Changes to a nanobody against a Streptomyces MarR-type protein

The target is an HTH marR-type domain-containing protein from Streptomyces: MEPETFPEELADALVGVQRLIRRRLRREMPDPRLRGAEAELLRLVVTRPGVGISDAAKDLGLAANSVSTLVNQLARAGYLVRETDPADRRAARLLPTPAAGARLREWRRRRADLVRRQVSRLDEADREALHAAIPALRKLADALHEEAEES

The starting nanobody, numbered sequentially along its chain: QVQLQESGGGLVQAGGSLRLSCTTSGFTSDKVLLSWFRQAPGEEREFVGAIFLDDGSTYYADSVKGRFTISRDNAKNTFYLQMNSLKTEDTAVYYCAAVEWKEDKYDDWVLSGYWGQGTQVTVSS

Backbone model:
């Protein structure tokens, strides 16, 4: 096997598996799926609690009024709170609720269950190969993470 | 296990003051948002205010700004809701809540949400 084809094949496999997992989970979740922009905003607020609408809009590449619409939808769903910044009454700060944490944990749990079911249908050799690959995948993830933090 | 326990609820006359406490334990990171919510009978749970554990920044709902103050005592793992100038509309079950998060190198986070059991505050006219 030529070393040069392996990295491309690995990239295609990782993207393909993740895309199929996400598509399956979107169809199987009991609540309505969050749209892409709503999900990205919720993830941003969860990782940067207190982020303002203007900063969120810049990070997401959206207009501020579009972000305000998404905020209203997520607040109505109980996933975040919008509060006025005490230092600037025109600015809003976005805080996650415990419901956002519960929702993300449910998603992670269902993802693990889906993968467990599919892996159980593989033969033993394929399961062992995937298991043996995990430490290398972690090292790859570490390298990607470190490079992003230094940029 | 993260534990949240409220105390300090009770009956108070309008215009009076009351201080609620929430004792916390079991967090594994300093990335924590500590919050107070309240729920009046027949209504949805309403945000009251929050404090970030790491830098002490506070946020308040408009309905309570200027009357309520959140503070904490790190040595006792306790945060407080000081309620002044109480109104009958402040009558509710008050809950402390927490959101704890850890950044994950896979661009996926572990975010955990926790609720206390609630303490009744009744403001009589």
């Amino acid at each position: 096997m030529e070393p040069e084809t392996f990295p491309e094949e690995l990239a295609d496999a990782l993207v393909g598996v993740q895309r199929l997992i996400r598509r399956r989970l979107r169809r199987e979740m009991p609540d309505p799926r969050l749209r892409g922009a709503e999900a990205e905003l919720l993830r941003l607020v969860v990782t940067r609690p207190g982020v303002g609408i203007s900063d969120a809009a810049k990070d997401l590449g959206l207009a501020a009024n579009s972000v305000s619409t998404l905020v209203n939808q997520l607040a109505r769903a109980g996933y975040l709170v919008r509060e006025t910044d005490p230092a600037d009454r025109r600015a809003a700060r976005l805080l996650p609720t415990p419901a956002a944490g519960a929702r993300l944990r449910e998603w992670r749990r269902r993802r693990a269950d889906l993968v467990r079911r599919q892996v159980s249908r593989l033969d033993e050799a394929d399961r062992e190969a995937l298991h043996a690959a995990i430490p290398a995948l972690r090292k790859l993830a570490d390298a990607l993470h470190e490079e992003a933090e230094e940029s | 296990q993260v534990q949240l326990q409220e105390s300090g609820g009770g009956l108070v006359q309008a215009g009076g003051s009351l201080r609620l406490s929430c004792t916390t334990s079991g967090f594994t990171s300093d990335k924590v948002l500590l919050s107070w919510f309240r729920q009046a009978p027949g209504e949805e749970r309403e945000f009251v205010g929050a404090i970030f554990l790491d830098d002490g920044s506070t946020y308040y709902a408009d309905s309570v700004k200027g009357r309520f103050t959140i503070s904490r005592d790190n040595a006792k793992n306790t945060f407080y809701l000081q309620m002044n100038s109480l109104k009958t509309e402040d009558t509710a079950v008050y809950y402390c809540a927490a959101v704890e998060w850890k950044e994950d190198k896979y661009d996926d986070w572990v975010l955990s949400g926790y609720w206390g059991q609630g303490t009744q505050v009744t403001v009589s006219s």

Every structure and binding outcome here is computed from predicted interfaces, not measured.

1. Q: Are Y59D, K105R and L111E together predicted to strengthen, weaken or preserve binding? A: They weaken it, by this estimate, so the start remains the running best. There, binder Y59 lies against target R93 and L95, binder K105 pairs with target D142, and binder L111 touches target V46 and G101. The variant cannot be placed reliably. Putting carboxylates at two packing positions may be costly, though no change is tested alone.

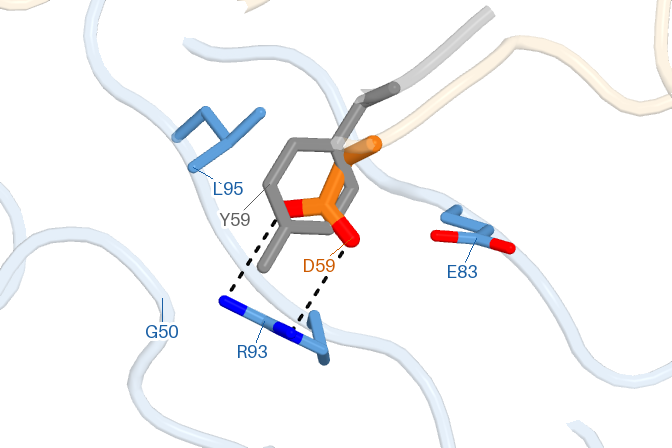
Y59D near target G50, E83, R93 and L95, with the old side chain gray, the new one orange and target residues blue. The close-ups each come from a single predicted structure, whose polar contacts are dashed; the discussion ignores those that don't recur across predictions.

2. Q: How does S112Y stack up against the running best on predicted binding? A: Far ahead, and it becomes the running best. In CDR3, serine only grazes target R105, whereas tyrosine packs against it, plausibly because a broad ring suits arginine's flat guanidinium group. Elsewhere, binder T58, Y60 and D62 gain hydrogen bonds to target R93, E83 and T84, respectively. Binder D62 also escapes the like charge of target E83, while binder K105 loses its salt bridge.

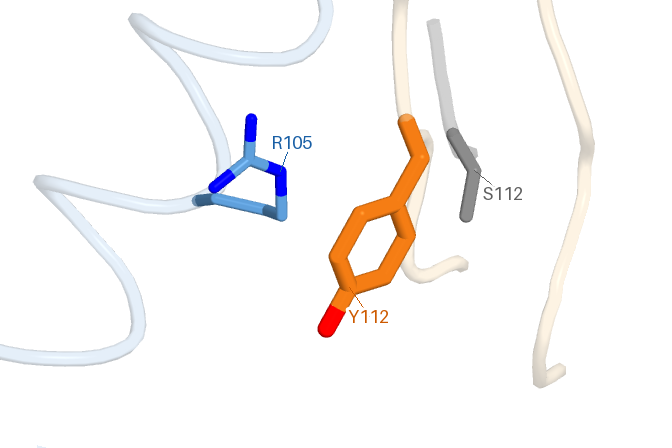
S112Y beside target R105.

3. Q: Does W109L bring stronger predicted binding than the running best? A: No, modelled binding weakens. This CDR3 tryptophan rests on target V46 and makes a backbone hydrogen bond to target R108. Leucine touches target R43 and V46 but lacks that bond. Binder T58 and Y60 lose their backbone bonds too, suggesting an effect beyond the loop.

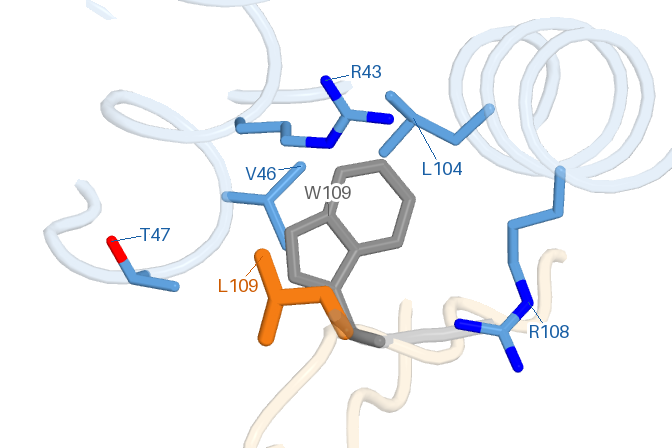
W109L among target R43, V46, T47, L104 and R108.

4. Q: Does W109V leave predicted affinity intact? A: No, it drops. Valine contacts target V46 and T47, but the backbone bond to target R108 is again missing. Binder D62 also gives up its bond to target T84 and returns near the negative charge of target E83, which may add to the cost.

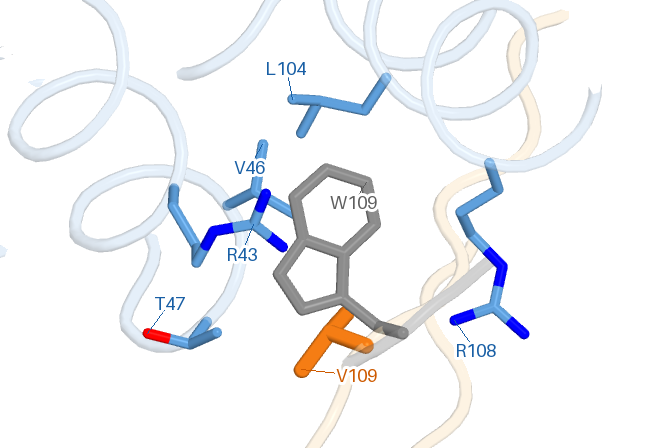
W109V with target R43, V46, T47, L104 and R108.

5. Q: Suppose F52W, W109D and Y112E are introduced. What happens to predicted binding? A: Probably little at all. In CDR2, W52 keeps target P49 but loses target L95, and binder D109 only brushes target R108. Binder E112 forms a salt bridge with target R105, as does binder D107 with target R111, so charge pairing may offset lost packing.

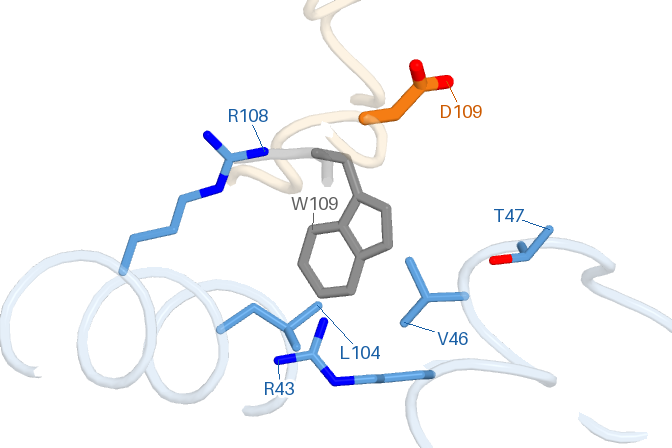
W109D near target R43, V46, T47, L104 and R108.

6. Q: What is the best estimate for binding with Y59N, V99L and G113D? A: It is predicted to weaken greatly. In CDR2, N59 loses the tyrosine's hold on target G50, E83, R93 and L95. In CDR3, L99 still covers target P96 to P98, while binder D113 gains packing and a salt bridge to target R105. The binder shifts position, and the new contacts apparently fail to compensate.

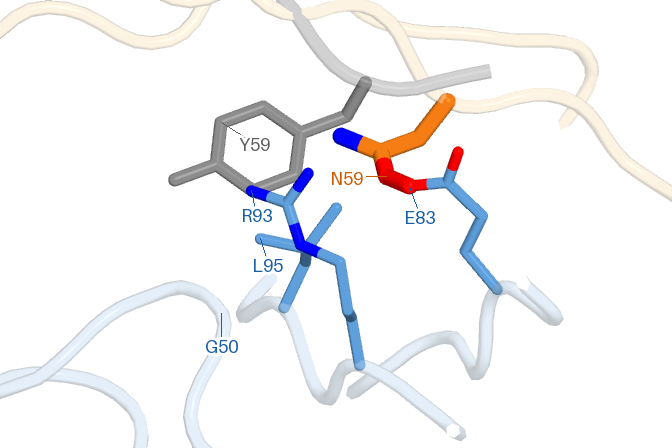
Y59N beside target G50, E83, R93 and L95.

7. Q: How does the variant with D107L, W109M and V110Q compare with the running best? A: Behind it on predicted binding. Binder L107 touches target H145 but loses aspartate's hydrogen bonds to target H145 and R43. Binder position 109 trades target V46 and R108 for T47, and position 110 moves from target R105 to R108. The lost hydrogen bonds may matter, but these CDR3 changes cannot be separated.

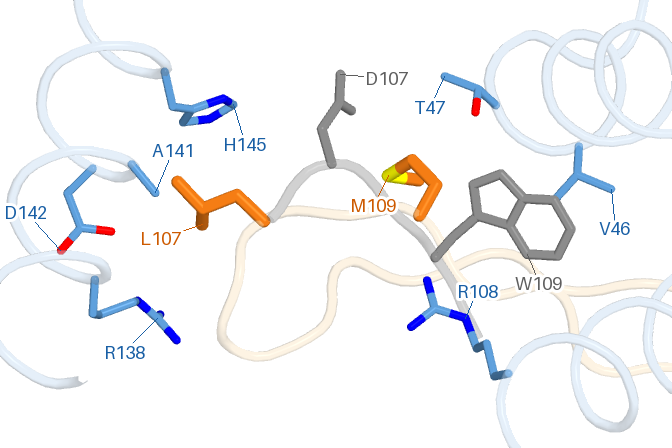
W109M and D107L with target V46, T47, R108 and H145.

8. Q: Do T58D, D107E and G113Y bring stronger binding? A: No, predicted binding weakens sharply. Beforehand, binder T58 in CDR2 bonds to target R93, binder D107 bonds to target R43 and H145, and binder G113 skims target P98. A ring may not fit where glycine sits, but with no dependable model of the complex this is conjecture.

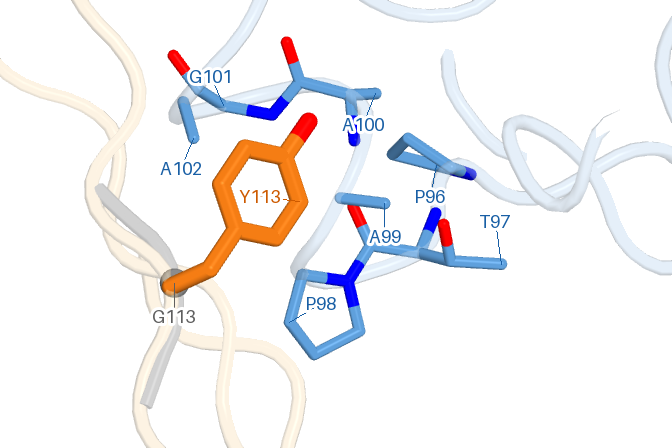
G113Y, laid onto the earlier design's pose, beside target P96 through A102.

9. Q: Does W109F leave affinity intact? A: Yes, predicted affinity is about the same. Phenylalanine loses the contact with target V46 but keeps the backbone bond to target R108, which also gains a salt bridge from binder D104. In this setting, a ring may preserve the loop's shape better than leucine or valine does.

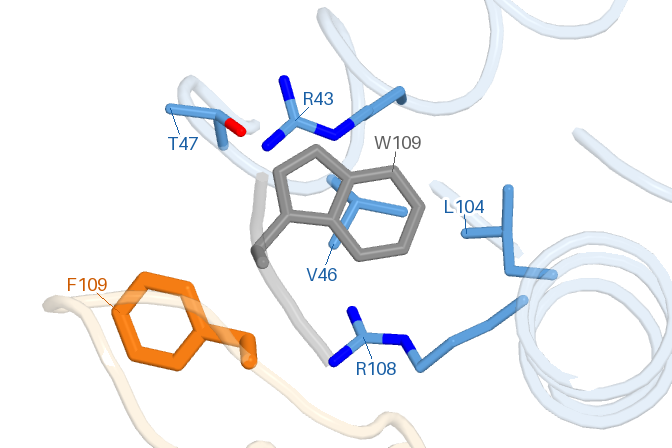
W109F among target R43, V46, T47, L104 and R108.

10. Q: Suppose D108G is introduced. What is expected of binding? A: Probably little difference. This CDR3 aspartate makes salt bridges with target R108 and R111, and glycine makes no lasting contact. Binder D104 and D107 take over pairing with those arginines, which suggests that neighbouring acids can cover for one another.

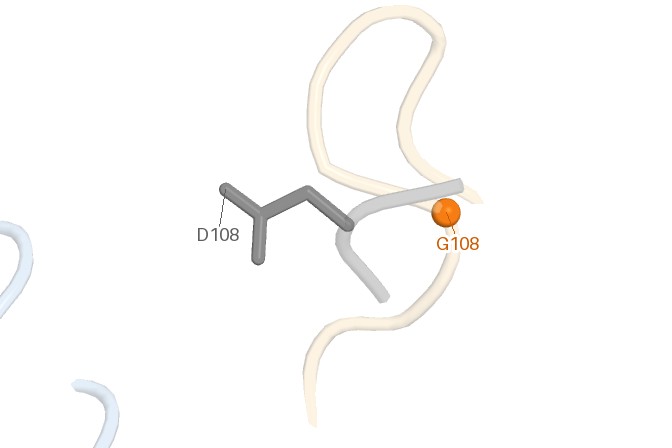
D108G, with the old binder laid onto the new pose and no target residue near enough to draw.

11. Q: Do F52Y, Y59W and L111I strengthen, weaken or preserve binding? A: They roughly preserve it, by this prediction. Binder Y52 stays on target P49, binder W59 covers target P49, G50 and L95, and binder I111 retains target V46, G101 and a backbone bond to target R105. Some contacts go, but each side chain keeps its chemical class, which may explain the tolerance.

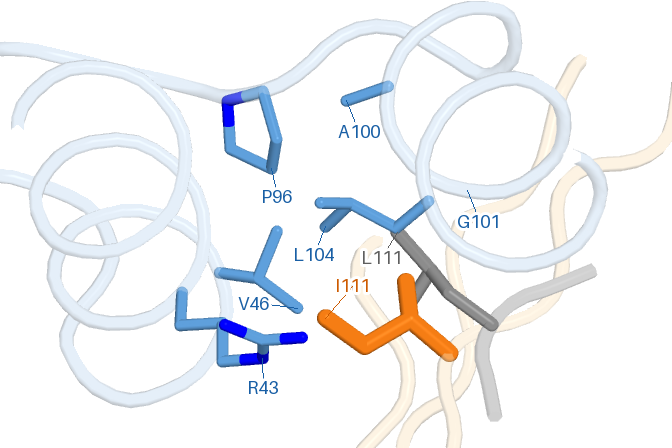
L111I near target V46, P96, G101 and L104.

12. Q: How does the variant with Y59F, D108N and Y112E stack up against the running best? A: Roughly level on predicted binding. Binder F59 still lies on target E83, R93 and L95, so the hydroxyl appears dispensable. Neutral N108 gives up the aspartate's salt bridges, while binder E112 meets target R105 through charge in place of packing.

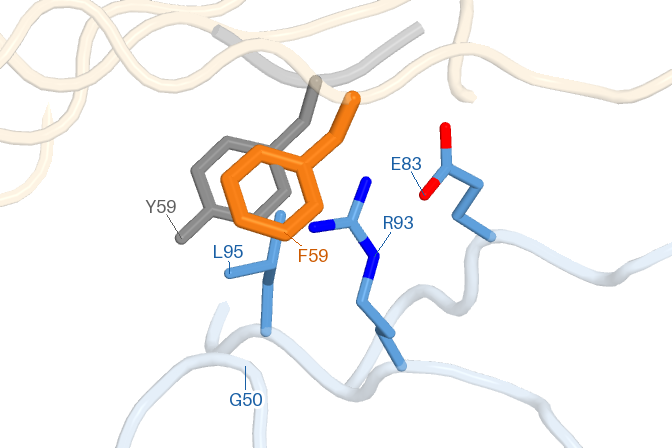
Y59F with target G50, E83, R93 and L95.

13. Q: Does L33Y bind more strongly than the running best? A: No, it is predicted to bind far more weakly. In CDR1, leucine touches target L95, and tyrosine adds target P96. However, binder F52 loses target L95 and binder W101 loses target P96. The larger ring may be displacing its neighbours.

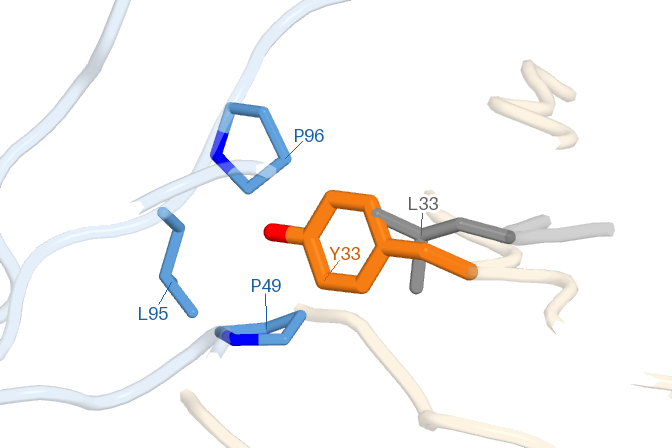
L33Y beside target P49, L95 and P96.

14. Q: Does D108W leave affinity intact? A: No, computed affinity drops. Tryptophan exchanges the salt bridges to target R108 and R111 for contact with target D142 and H145, including a hydrogen bond to the histidine. Since glycine is tolerated here, bulk is a likelier cause than lost charge.

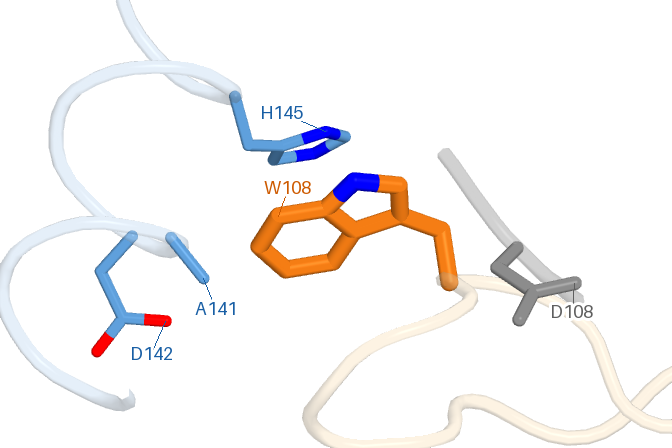
D108W near target A141, D142 and H145, with the old binder laid onto the new pose.

15. Q: Suppose A50V is introduced. What happens to binding? A: It is expected to weaken greatly. This CDR2 alanine only just reaches target L95, and the valine variant yields no trustworthy placement. There may be no room for a branched side chain, though the contacts do not establish this.

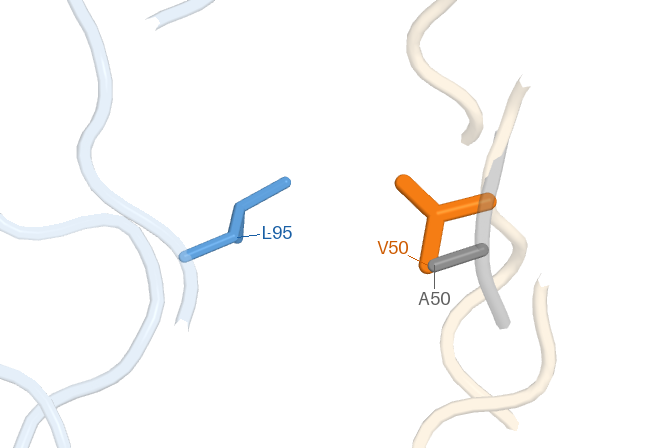
A50V beside target L95.

16. Q: Does Y59N alone strengthen, weaken or preserve binding? A: It weakens it greatly, by this prediction. Tyrosine spans target G50, E83, R93 and L95, and with asparagine the model finds no convincing complex. Variants carrying phenylalanine or tryptophan hold level while those with asparagine or aspartate fall behind, so this surface seems to need a ring.

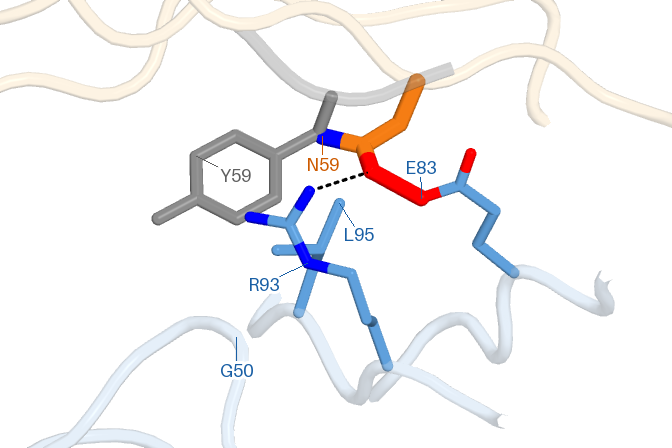
Y59N among target G50, E83, R93 and L95.

17. Q: How does the variant with K105E, W109L and L111A compare with the running best? A: Ahead on predicted binding, and all three CDR3 changes carry forward. Binder E105 grazes target R138, where lysine has no stable partner. Binder L109 lies on target R43 and T47 in place of V46, and binder A111 trades target V46, P96, G101 and R105 for L104. An acid may suit these basic surroundings, and smaller side chains may let the loop resettle. W109L alone is unfavorable, so its company evidently matters.

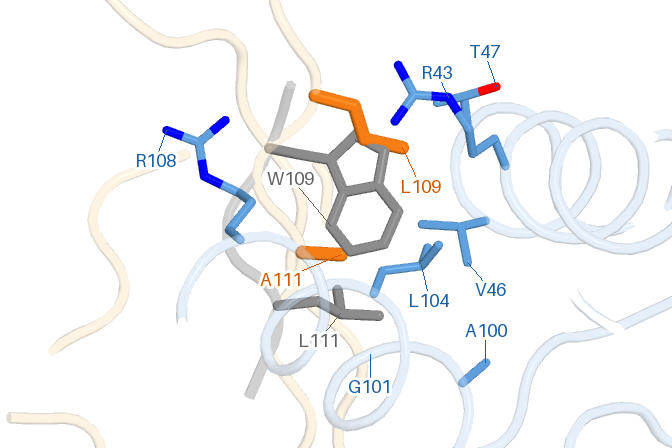
L111A and W109L with target R43, V46, T47, L104 and R108.

18. Q: Does V110L bring stronger binding than the running best? A: No, modelled binding weakens. This CDR3 valine sits against target R108, which leucine scarcely reaches despite its length. Binder L33 also loses target P49 and P96, and binder F47 loses target L95, suggesting a poorer fit despite gains elsewhere.

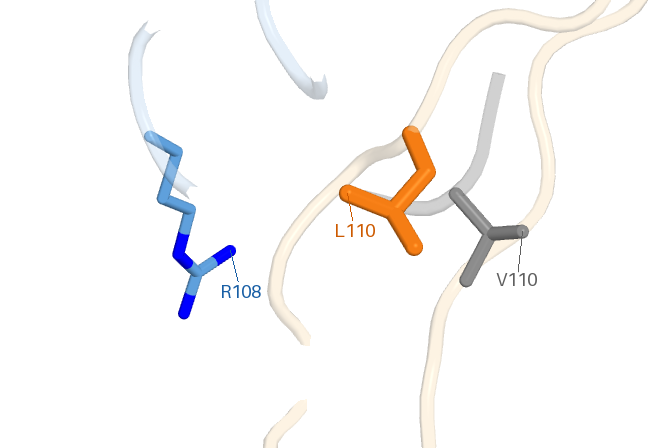
V110L beside target R108, with the old binder laid onto the new pose.

The overall best comes from step 17, carries K105E, W109L, L111A and S112Y, and is predicted to bind far better than the start: QVQLQESGGGLVQAGGSLRLSCTTSGFTSDKVLLSWFRQAPGEEREFVGAIFLDDGSTYYADSVKGRFTISRDNAKNTFYLQMNSLKTEDTAVYYCAAVEWKEDEYDDLVAYGYWGQGTQVTVSS

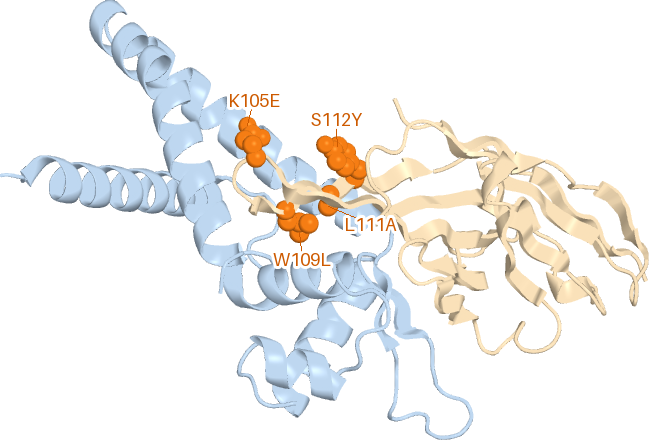
The final complex, with the target pale blue, the binder pale orange and side chains that differ from the start as orange spheres.

The predictions favor a binder that covers the target's strand surface around R93 and L95 with an aromatic residue at 59, supported by leucine at 33 and a small alanine at 50. Binder F37, F47, V99 and W115 extend this packing over target V81 and L95 to P98.

Along the target's arginine-rich helices, they favor tyrosine at binder 112 against target R105, with glutamate tolerated in combinations, and valine at 110 against target R108. Acids among binder 104, 107 and 108 can share the pairing with target R108 and R111. Position 109 depends on context: tryptophan or phenylalanine suits the original loop, while leucine works alongside E105 and A111.

The changes to avoid, by these predictions, are short polar residues at binder 59 and added bulk at 33, 50, 108 or 110, even where the larger side chain makes new contacts.